# Substitutions in a minibinder against a DinB-like protein

The target was a DinB-like domain-containing protein from Bacillales.

Target sequence: MSEQKRKILEHYEQSIAWASGLRVLTEEQWRTPIAEGKWTIAEIIGHLHPWDEFVVSQRLPYLFKNAPLPKGPNAEDINQQAAAISRKRTKEDTISEFVAGRRKLITAIEQLEDELWTQTFRIGQTELSLFSYFSSLAEHDEHHFGQIRQICHARS

Starting binder sequence: MSESEARIERLKEELKQEIFRATGGATNAELEQVFEEFIRRNGDPTPEEVRELRDFFEWLMETYAS

Folding the sequences together gives this model.
């Protein structure tokens, strides 16, 4: 297994463990906005799930094909729908869905042949490797996890 | 890396951090405003630099899900 693949898998395994730990939050904490006018913890976690599904179903199978990538969905619509769903679902259902979907993503990444990690592909005008692509997704995860940590640290 | 390449990479990183600060429920219109103000503040970029930053912004929007 390439070191790049191992590092990416490590991030996703750690993210599952970290998100599972959010089960200890009270309902009040779970529904707390990360800042004034922004999403709650529930909405932040909820919106990540459909994008993991998009990567598994609409990105990875097509990245190294000799054909255009499938058109991505309207991001604002997906995010607003996912946030709205999280407002109606329990904490447990939201976390369990995220964990299950991310395990599917881990499986898909594990199945990528090691040779692919030395190749590049394009998304629009951006040239990427698997490592730079997943590193960007991991950075986005860590940004949101940081937002959540800040409000969880601040409570007493 | 040339000075021009280093500049555009710094601008991309700064733009990314500004977009990240706005995320967590921002609309596409709000994120577009962030981009437009970023361009205005950052030293009168050339038309080619604006196009590269626009392409990068669109990639962030498609990739990061806000």
């Amino acid at each position: 297994m390439s070191e790049q693949k191992r590092k990416i898998l490590e991030h996703y395994e750690q993210s599952i463990a970290w998100a599972s730990g959010l089960r200890v939050l009270t309902e009040e904490q779970w529904r707390t906005p990360i800042a004034e006018g922004k999403w709650t913890i529930a909405e932040i976690i909820g919106h990540l799930h459909p994008w993991d599904e998009f990567v598994v179903s609409q990105r990875l199978p097509y990245l190294f094909k000799n054909a255009p990538l499938p058109k991505g969905p309207n991001a604002e619509d997906i995010n607003q729908q996912a946030a709205a769903i999280s407002r109606k679902r329990t904490k447990e259902d939201t976390i369990s869905e995220f964990v299950a979907g991310r395990r599917k993503l881990i499986t898909a990444i594990e199945q990528l042949e090691d040779e692919l990690w030395t190749q590049t592909f394009r998304i629009g005008q951006t040239e990427l490797s698997l490592f730079s692509y997943f590193s960007s997704l991991a950075e986005h995860d860590e940004h949101h996890f940081g937002q959540i940590r800040q409000i969880c640290h601040a409570r007493s | 890396m040339s000075e021009s390449e280093a500049r555009i990479e710094r601008l991309k990183e700064e733009l990314k951090q500004e977009i990240f600060r706005a995320t967590g429920g921002a609309t596409n219109a709000e994120l577009e405003q962030v981009f437009e103000e970023f361009i205005r503040r950052n030293g009168d970029p050339t038309p080619e630099e604006v196009r590269e930053l626009r392409d990068f912004f669109e990639w962030l929007m498609e990739t990061y899900a806000s």

All structures and binding outcomes here were predicted from modeled interfaces, and none was measured.

## Candidate 1: Ala22Lys, Gly25Met, Glu62Leu

The starting binder served as the first reference. Its Ala22, in helix 1, made a backbone hydrogen bond to target Lys38. Loop residue Gly25 grazed target Trp39 and Gln80, and Glu62, in helix 3, grazed target Trp51, Arg59 and Ile123.

Together, the substitutions were predicted to be strongly unfavorable for binding. The candidate could not be placed reliably on the target, so the cause remained unresolved.

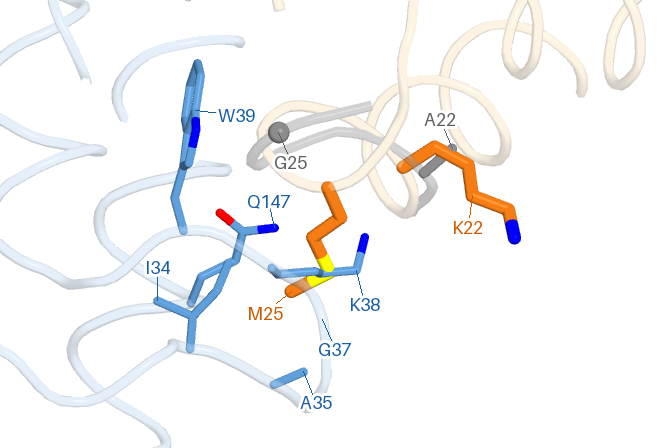
Gly25Met and Ala22Lys, overlaid on the reference pose near target Lys38 and Trp39, with old side chains gray, new ones orange and target residues blue. Here and below, any dashes link polar atoms that lie close in one sampled model; the discussion ignores those that don't recur across predictions.

## Candidate 2: Glu13Gln, Phe20Ile, Asp55Phe

In binder helix 1, Glu13 lay near the like-charged target Glu139, while Phe20 rested against target Glu139, His140 and His143. Asp55, in helix 3, brushed target Gln125.

With these substitutions in place, the binder was predicted to underperform the reference. No dependable binding geometry emerged to explain why.

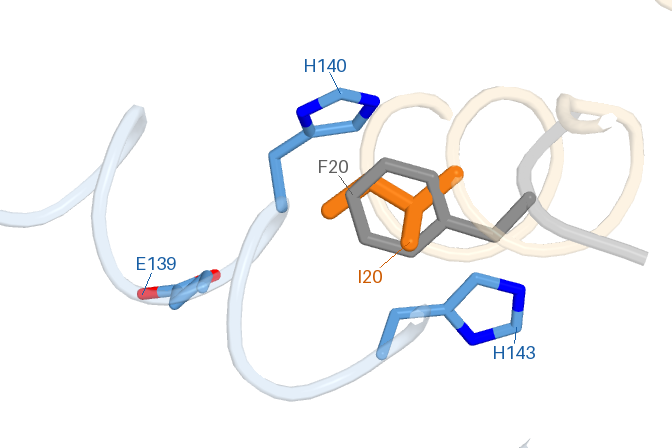
Phe20Ile beside target Glu139, His140 and His143.

## Candidate 3: Asn28Arg, Trp59Asp, Tyr64Phe

Binder Asn28, in helix 2, hydrogen-bonded to target Glu76. Trp59, in helix 3, covered target Ile123, Thr126, Leu128 and Ser136, and loop residue Tyr64 packed against and hydrogen-bonded to target Ser136 and His140.

Modeling suggested that the binder gained affinity, and this candidate became the reference. Asp59 hydrogen-bonded to the backbone of target Gln125 and Thr126 and to the Thr126 side chain. Phe64 lay against target Ser136 and Leu137, while Arg28 kept only a backbone bond to target Glu76. A carboxylate suits exposed backbone amides and hydroxyls, making Asp59 a plausible contributor, although its effect was not isolated.

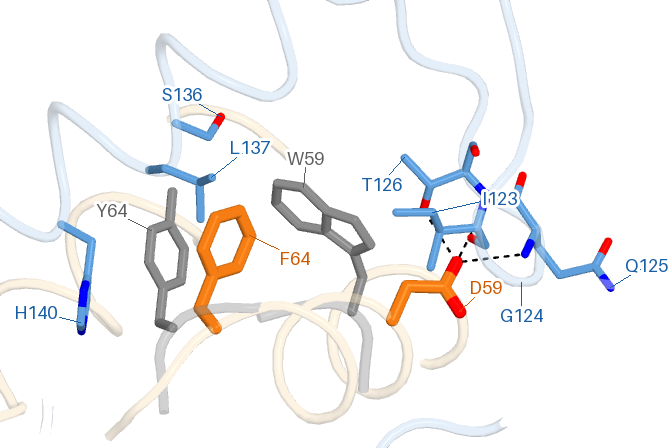
Trp59Asp and Tyr64Phe with target Gln125, Thr126, Ser136 and Leu137.

## Candidate 4: Glu13Arg

This substitution reversed the charge of binder Glu13, which sat near the acidic target Glu139.

Glu13Arg was predicted to be unfavorable for binding. The arginine found no stable partner, and binder Phe56 lost its packing against target Thr126. Removing an apparent repulsion was evidently not enough to help.

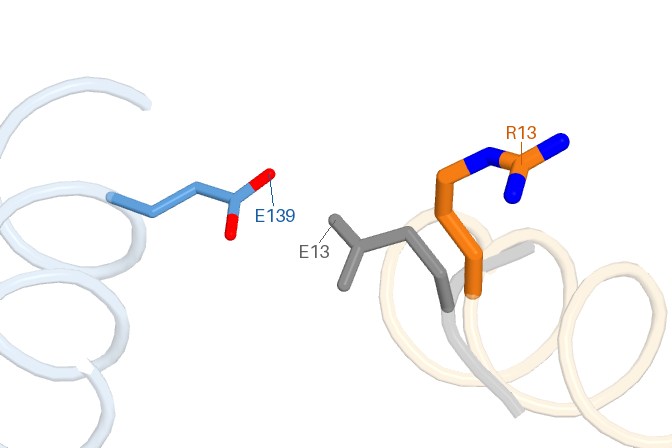
Glu13Arg and target Glu139.

## Candidate 5: Phe20Asp, Phe56Trp, Ala65Ile

Binder Phe20 lay against target Ser136, Glu139, His140 and His143, and Phe56, in helix 3, against target Thr126. Ala65, in the binder's tail, touched target Trp51 and bonded through its backbone to target His140.

With these substitutions, the binder fell far below the reference in predicted binding and had no trustworthy pose. An acid beside target Glu139 or extra bulk at the other sites could have contributed.

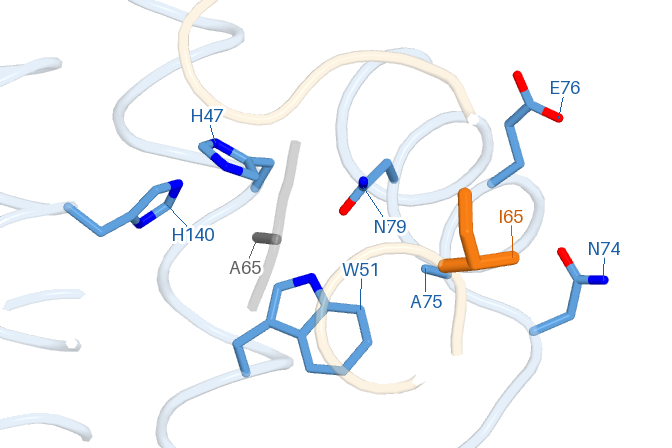
Ala65Ile, overlaid on the reference pose near target His47, Trp51, Asn79 and His140.

## Candidate 6: Glu13Ala, Phe56Leu, Thr63Glu

Binder Glu13 neighbored target Glu139, while in helix 3, Phe56 contacted target Thr126 and Thr63 contacted target Tyr133.

Modeling suggested a large loss of affinity. Glu63 formed a salt bridge with target Arg59 and met target Ile123, but Ala13 had no lasting contact, and both Leu56 and Asp59 lacked close packing with target Thr126. The new ion pair may have been outweighed by this loosening.

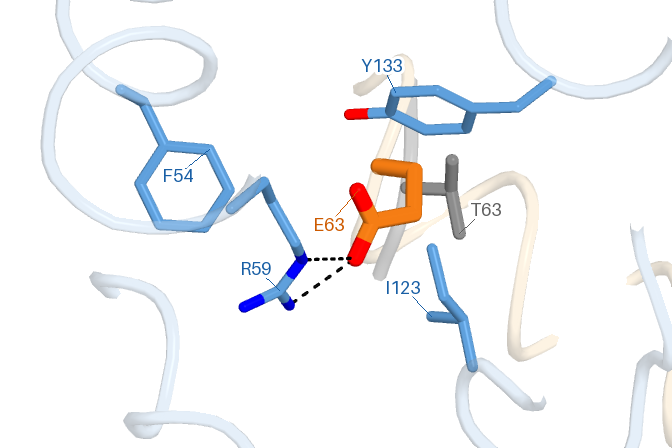
Thr63Glu among target Arg59, Ile123 and Tyr133.

## Candidate 7: Thr23Ser, Ala65Gly, Ser66Asn

Binder loop residue Thr23 made a backbone hydrogen bond to target Gln147. In the tail, Ala65 contacted target Trp51 and His140, while Ser66 only skimmed the surface.

The combination was predicted to be favorable for binding and became the reference. The backbone of Ser23 bonded to target Lys38 as well as Gln147, and that of Gly65 reached target His47. Asn66 stayed peripheral. Glycine's flexibility may have let the tail settle better, though the three effects could not be separated.

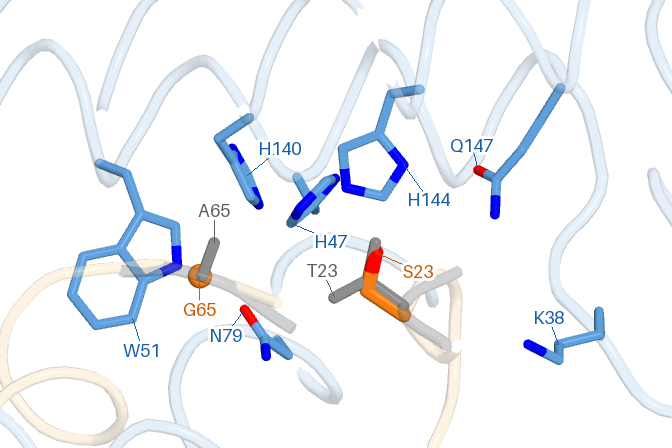
Ala65Gly and Thr23Ser with target Lys38, His47, His140 and Gln147.

## Candidate 8: Thr63Met

Binder Thr63, at the end of helix 3, leaned on target Tyr133.

With Thr63Met in place, the binder was predicted to outperform the reference, and the substitution was carried forward. Met63 kept the contact with target Tyr133 and added target Ile123. Its longer, flexible, nonpolar side chain probably spanned this hydrophobic patch better than threonine or the glutamate tried earlier.

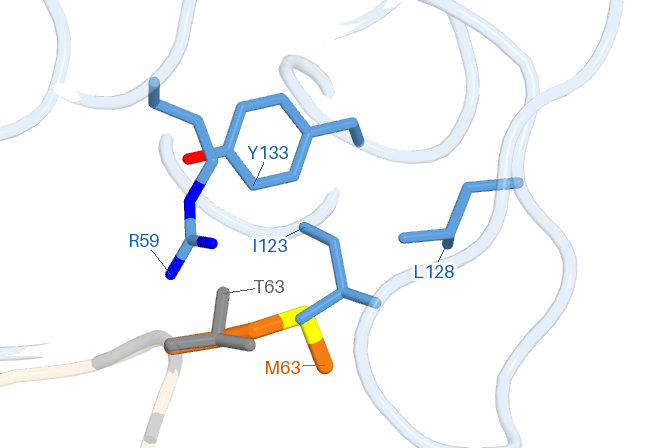
Thr63Met among target Ile123, Leu128 and Tyr133.

## Candidate 9: Lys16Phe

Binder Lys16, in helix 1, formed a salt bridge with target Glu139 and a hydrogen bond with target Ser136.

Modeling suggested that, upon Lys16Phe, the binder lost much of its affinity. The ring packed against both target residues but could reproduce neither polar interaction, a likely reason for the loss. Binder Gly65 also lost its backbone bonds to target His47 and His140.

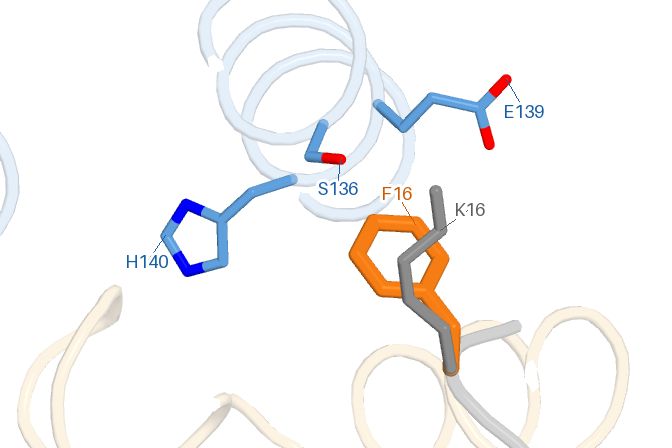
Lys16Phe beside target Ser136, Glu139 and His140.

## Candidate 10: Glu13Arg, Lys16Phe, Phe20Leu

All three original residues faced target Glu139 from binder helix 1. Lys16 also bonded to target Ser136, and Phe20 covered target His140 and His143.

The set was predicted to be unfavorable for binding. Arg13 had no steady partner, Phe16 offered only packing, and Leu20 kept its predecessor's neighbors while adding a backbone bond to target His143. The penalty was smaller than for Lys16Phe alone, so the effects did not simply add.

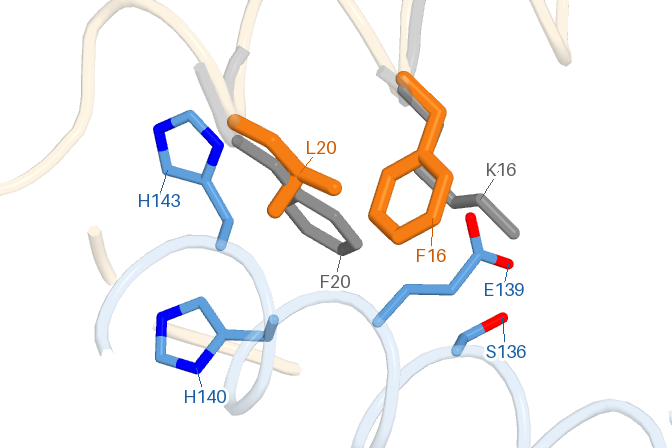
Phe20Leu and Lys16Phe with target Ser136, Glu139, His140 and His143.

## Candidate 11: Phe20Leu

Only binder Phe20 changed here, where it rested on target Glu139, His140 and His143.

With Phe20Leu in place, the binder trailed the reference in predicted binding. Leucine touched the same residues, and binder Glu62 gained a salt bridge to target Arg59. However, binder Gln17 lost its hydrogen bond to target Glu139, and Gly65 lost its bonds to target His47 and His140. A flat aromatic ring probably fitted this histidine-rich surface better than a branched side chain.

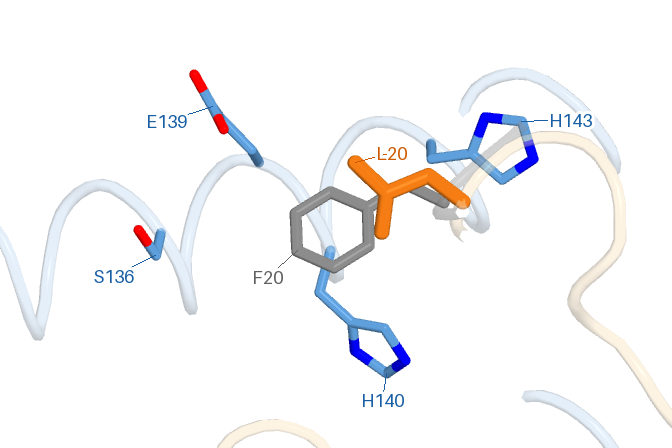
Phe20Leu beside target Glu139, His140 and His143.

## Candidate 12: Ile8Met, Lys16Phe, Met61Gln

In binder helix 1, Ile8 made no persistent target contact, while Lys16 bonded to target Ser136 and Glu139. Met61, in helix 3, grazed target Ala75.

Modeling suggested a steep drop in affinity. Met8 and Gln61 made little or no contact, and Phe16 again replaced polar bonds with packing. Binder Gly65 kept its bonds this time, which pointed toward the lysine's own interactions as the likelier cost.

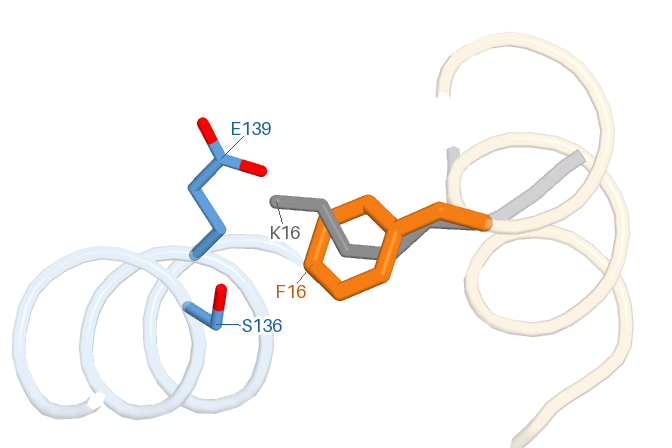
Lys16Phe with target Ser136 and Glu139.

## Candidate 13: Glu13Arg, Lys16Phe, Glu18Ala

Along binder helix 1, Glu13 lay near target Glu139, Lys16 paired with that same acid, and Glu18 had no regular target partner.

These substitutions were predicted to be highly unfavorable for binding. Arg13 now formed a salt bridge with target Glu139, but Phe16 supplied only packing and binder Gly65 lost its backbone bonds. A positive charge at position 13 apparently could not stand in for Lys16.

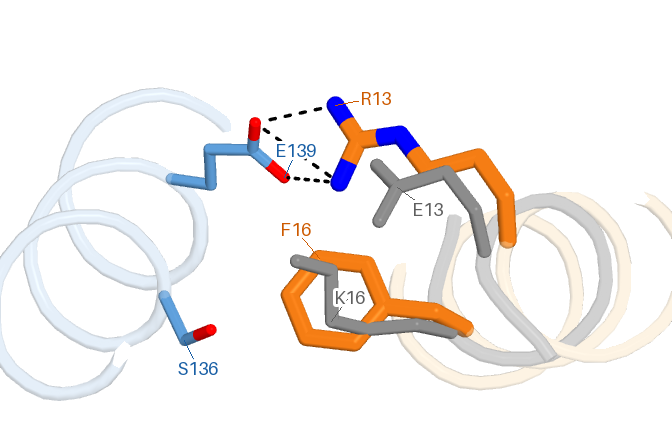
Lys16Phe and Glu13Arg with target Ser136 and Glu139.

## Candidate 14: Phe20Leu, Phe56Ile, Asn66Gly

Binder Phe20 covered target Glu139, His140 and His143, Phe56 met target Thr126, and the terminal Asn66 brushed target Asn79 and His140.

So substituted, the binder was predicted to underperform the reference by a wide margin. Leu20 no longer packed against target Glu139, Ile56 scarcely reached target Thr126, and Gly66 remained marginal. The loss exceeded that of Phe20Leu alone, suggesting an added cost from position 56, position 66 or both.

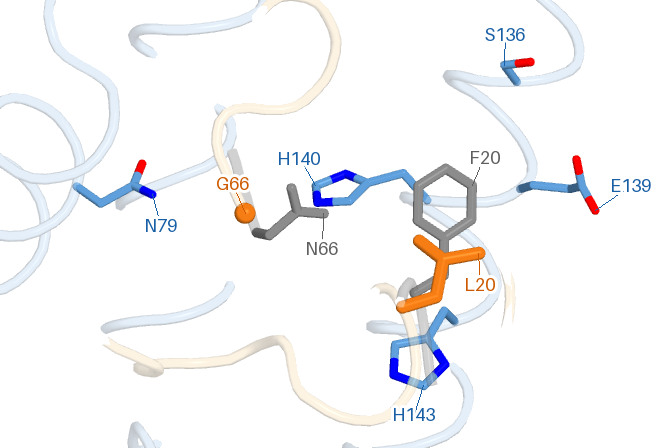
Phe20Leu and Asn66Gly with target Asn79, Glu139, His140 and His143.

## Candidate 15: Gly25Ile

Binder Gly25, in the loop after helix 1, lightly touched target Lys38 and Trp39.

Modeling suggested that, upon Gly25Ile, affinity fell sharply. Isoleucine packed against target Lys38, but backbone bonds from Ser23 to target Gln147 and from Gly65 to target His47 disappeared. The loop may have needed glycine's small size or conformational freedom, which would also fit the result with Gly25Met in candidate 1.

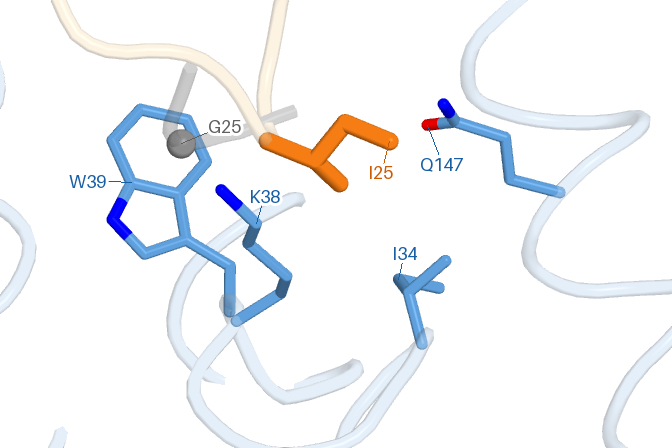
Gly25Ile near target Ile34, Lys38, Trp39 and Gln147.

## Candidate 16: Phe20Leu, Asp59Phe, Phe64Pro

Binder Asp59 hydrogen-bonded to target Gln125 and Thr126, while Phe20 and Phe64 lay along the target helix bearing His140.

The combination was predicted to be very unfavorable for binding. Phe59 exchanged the hydrogen bonds for packing against target Ile123, Thr126 and Leu128, much like the original tryptophan. Pro64 touched target Trp51 and Leu137, and Leu20 kept the old packing partners. Lost polar bonds and a proline-stiffened tail could both have mattered.

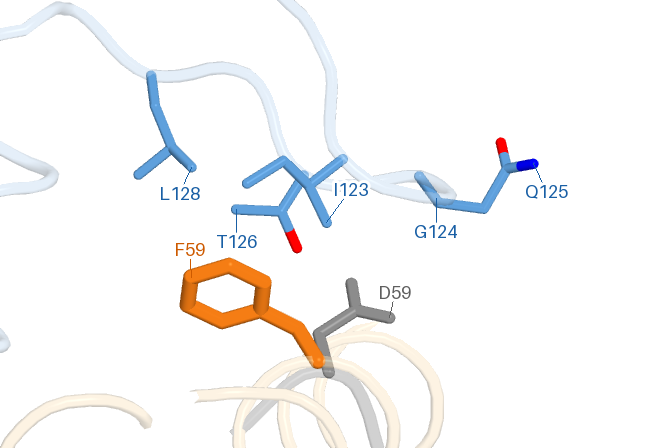
Asp59Phe beside target Ile123, Gln125, Thr126 and Leu128.

## Candidate 17: Gly24Ala, Phe56Asp, Asp59Leu

Binder loop residue Gly24 shared a backbone-to-backbone hydrogen bond with target Trp39. Phe56 rested on target Thr126, and Asp59 bonded to target Gln125 and Thr126.

With these substitutions, the binder was predicted to fall well short of the reference. Ala24 touched target Trp39 without the hydrogen bond, Asp56 hardly reached target Thr126, and Leu59 lay against target Ile123, Thr126 and Leu128. Nonpolar contact again seemed a poor exchange for hydrogen bonds, though no single substitution could be blamed.

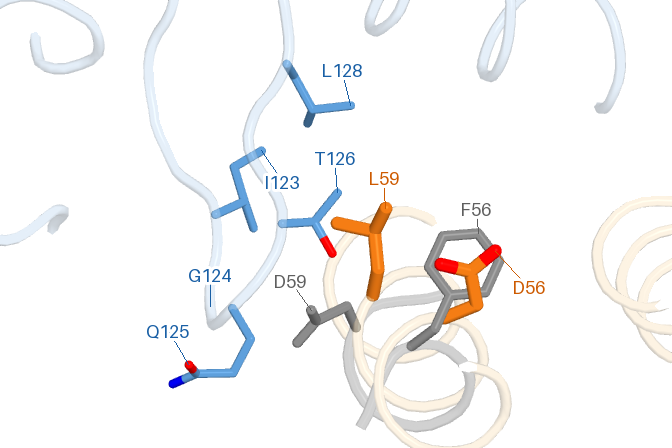
Asp59Leu and Phe56Asp with target Ile123, Gln125, Thr126 and Leu128.

## The final design

Candidate 8 was the best design, with a confidently modeled interface and far better predicted binding than the start. It carried Thr23Ser, Asn28Arg, Trp59Asp, Thr63Met, Tyr64Phe, Ala65Gly and Ser66Asn.

Final sequence: MSESEARIERLKEELKQEIFRASGGATRAELEQVFEEFIRRNGDPTPEEVRELRDFFEDLMEMFGN

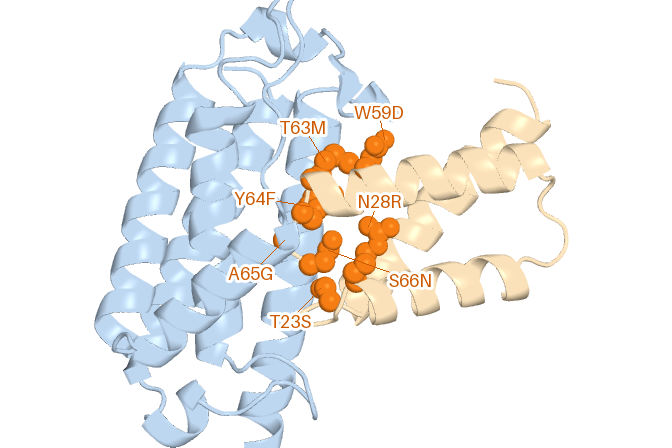
The final complex, with the target pale blue, the binder pale orange and side chains that differ from the start as orange spheres.

## What this target wanted from a binder

Along the target helix spanning Ser136 to His143, the predictions favored lysine at binder position 16, to pair with target Glu139 and Ser136, and an aromatic ring at position 20. Single substitutions supported both preferences. Binder Gln17 added hydrogen bonds there, and Phe64 added packing.

Around target Ile123 to Thr126, they favored a flexible hydrophobic methionine at binder position 63, bridging to target Tyr133. A hydrogen-bond-accepting aspartate at 59 and phenylalanine at 56 also appeared preferable, although that evidence came only from combined substitutions.

In the binder's loops, the predictions favored small residues. Ser23, Gly24 and Gly65 presented their backbones to target Gln147, Trp39, His47 and His140, and glycine was much preferred to isoleucine at position 25.

The changes to avoid, on these predictions, were bulk in those loops, nonpolar replacements for binder Lys16 or Asp59, and smaller side chains in place of Phe20 or Phe56. No replacement of binder Glu13 appeared in an improved candidate, despite its nearness to target Glu139, and new salt bridges did not rescue candidates that had given up established contacts.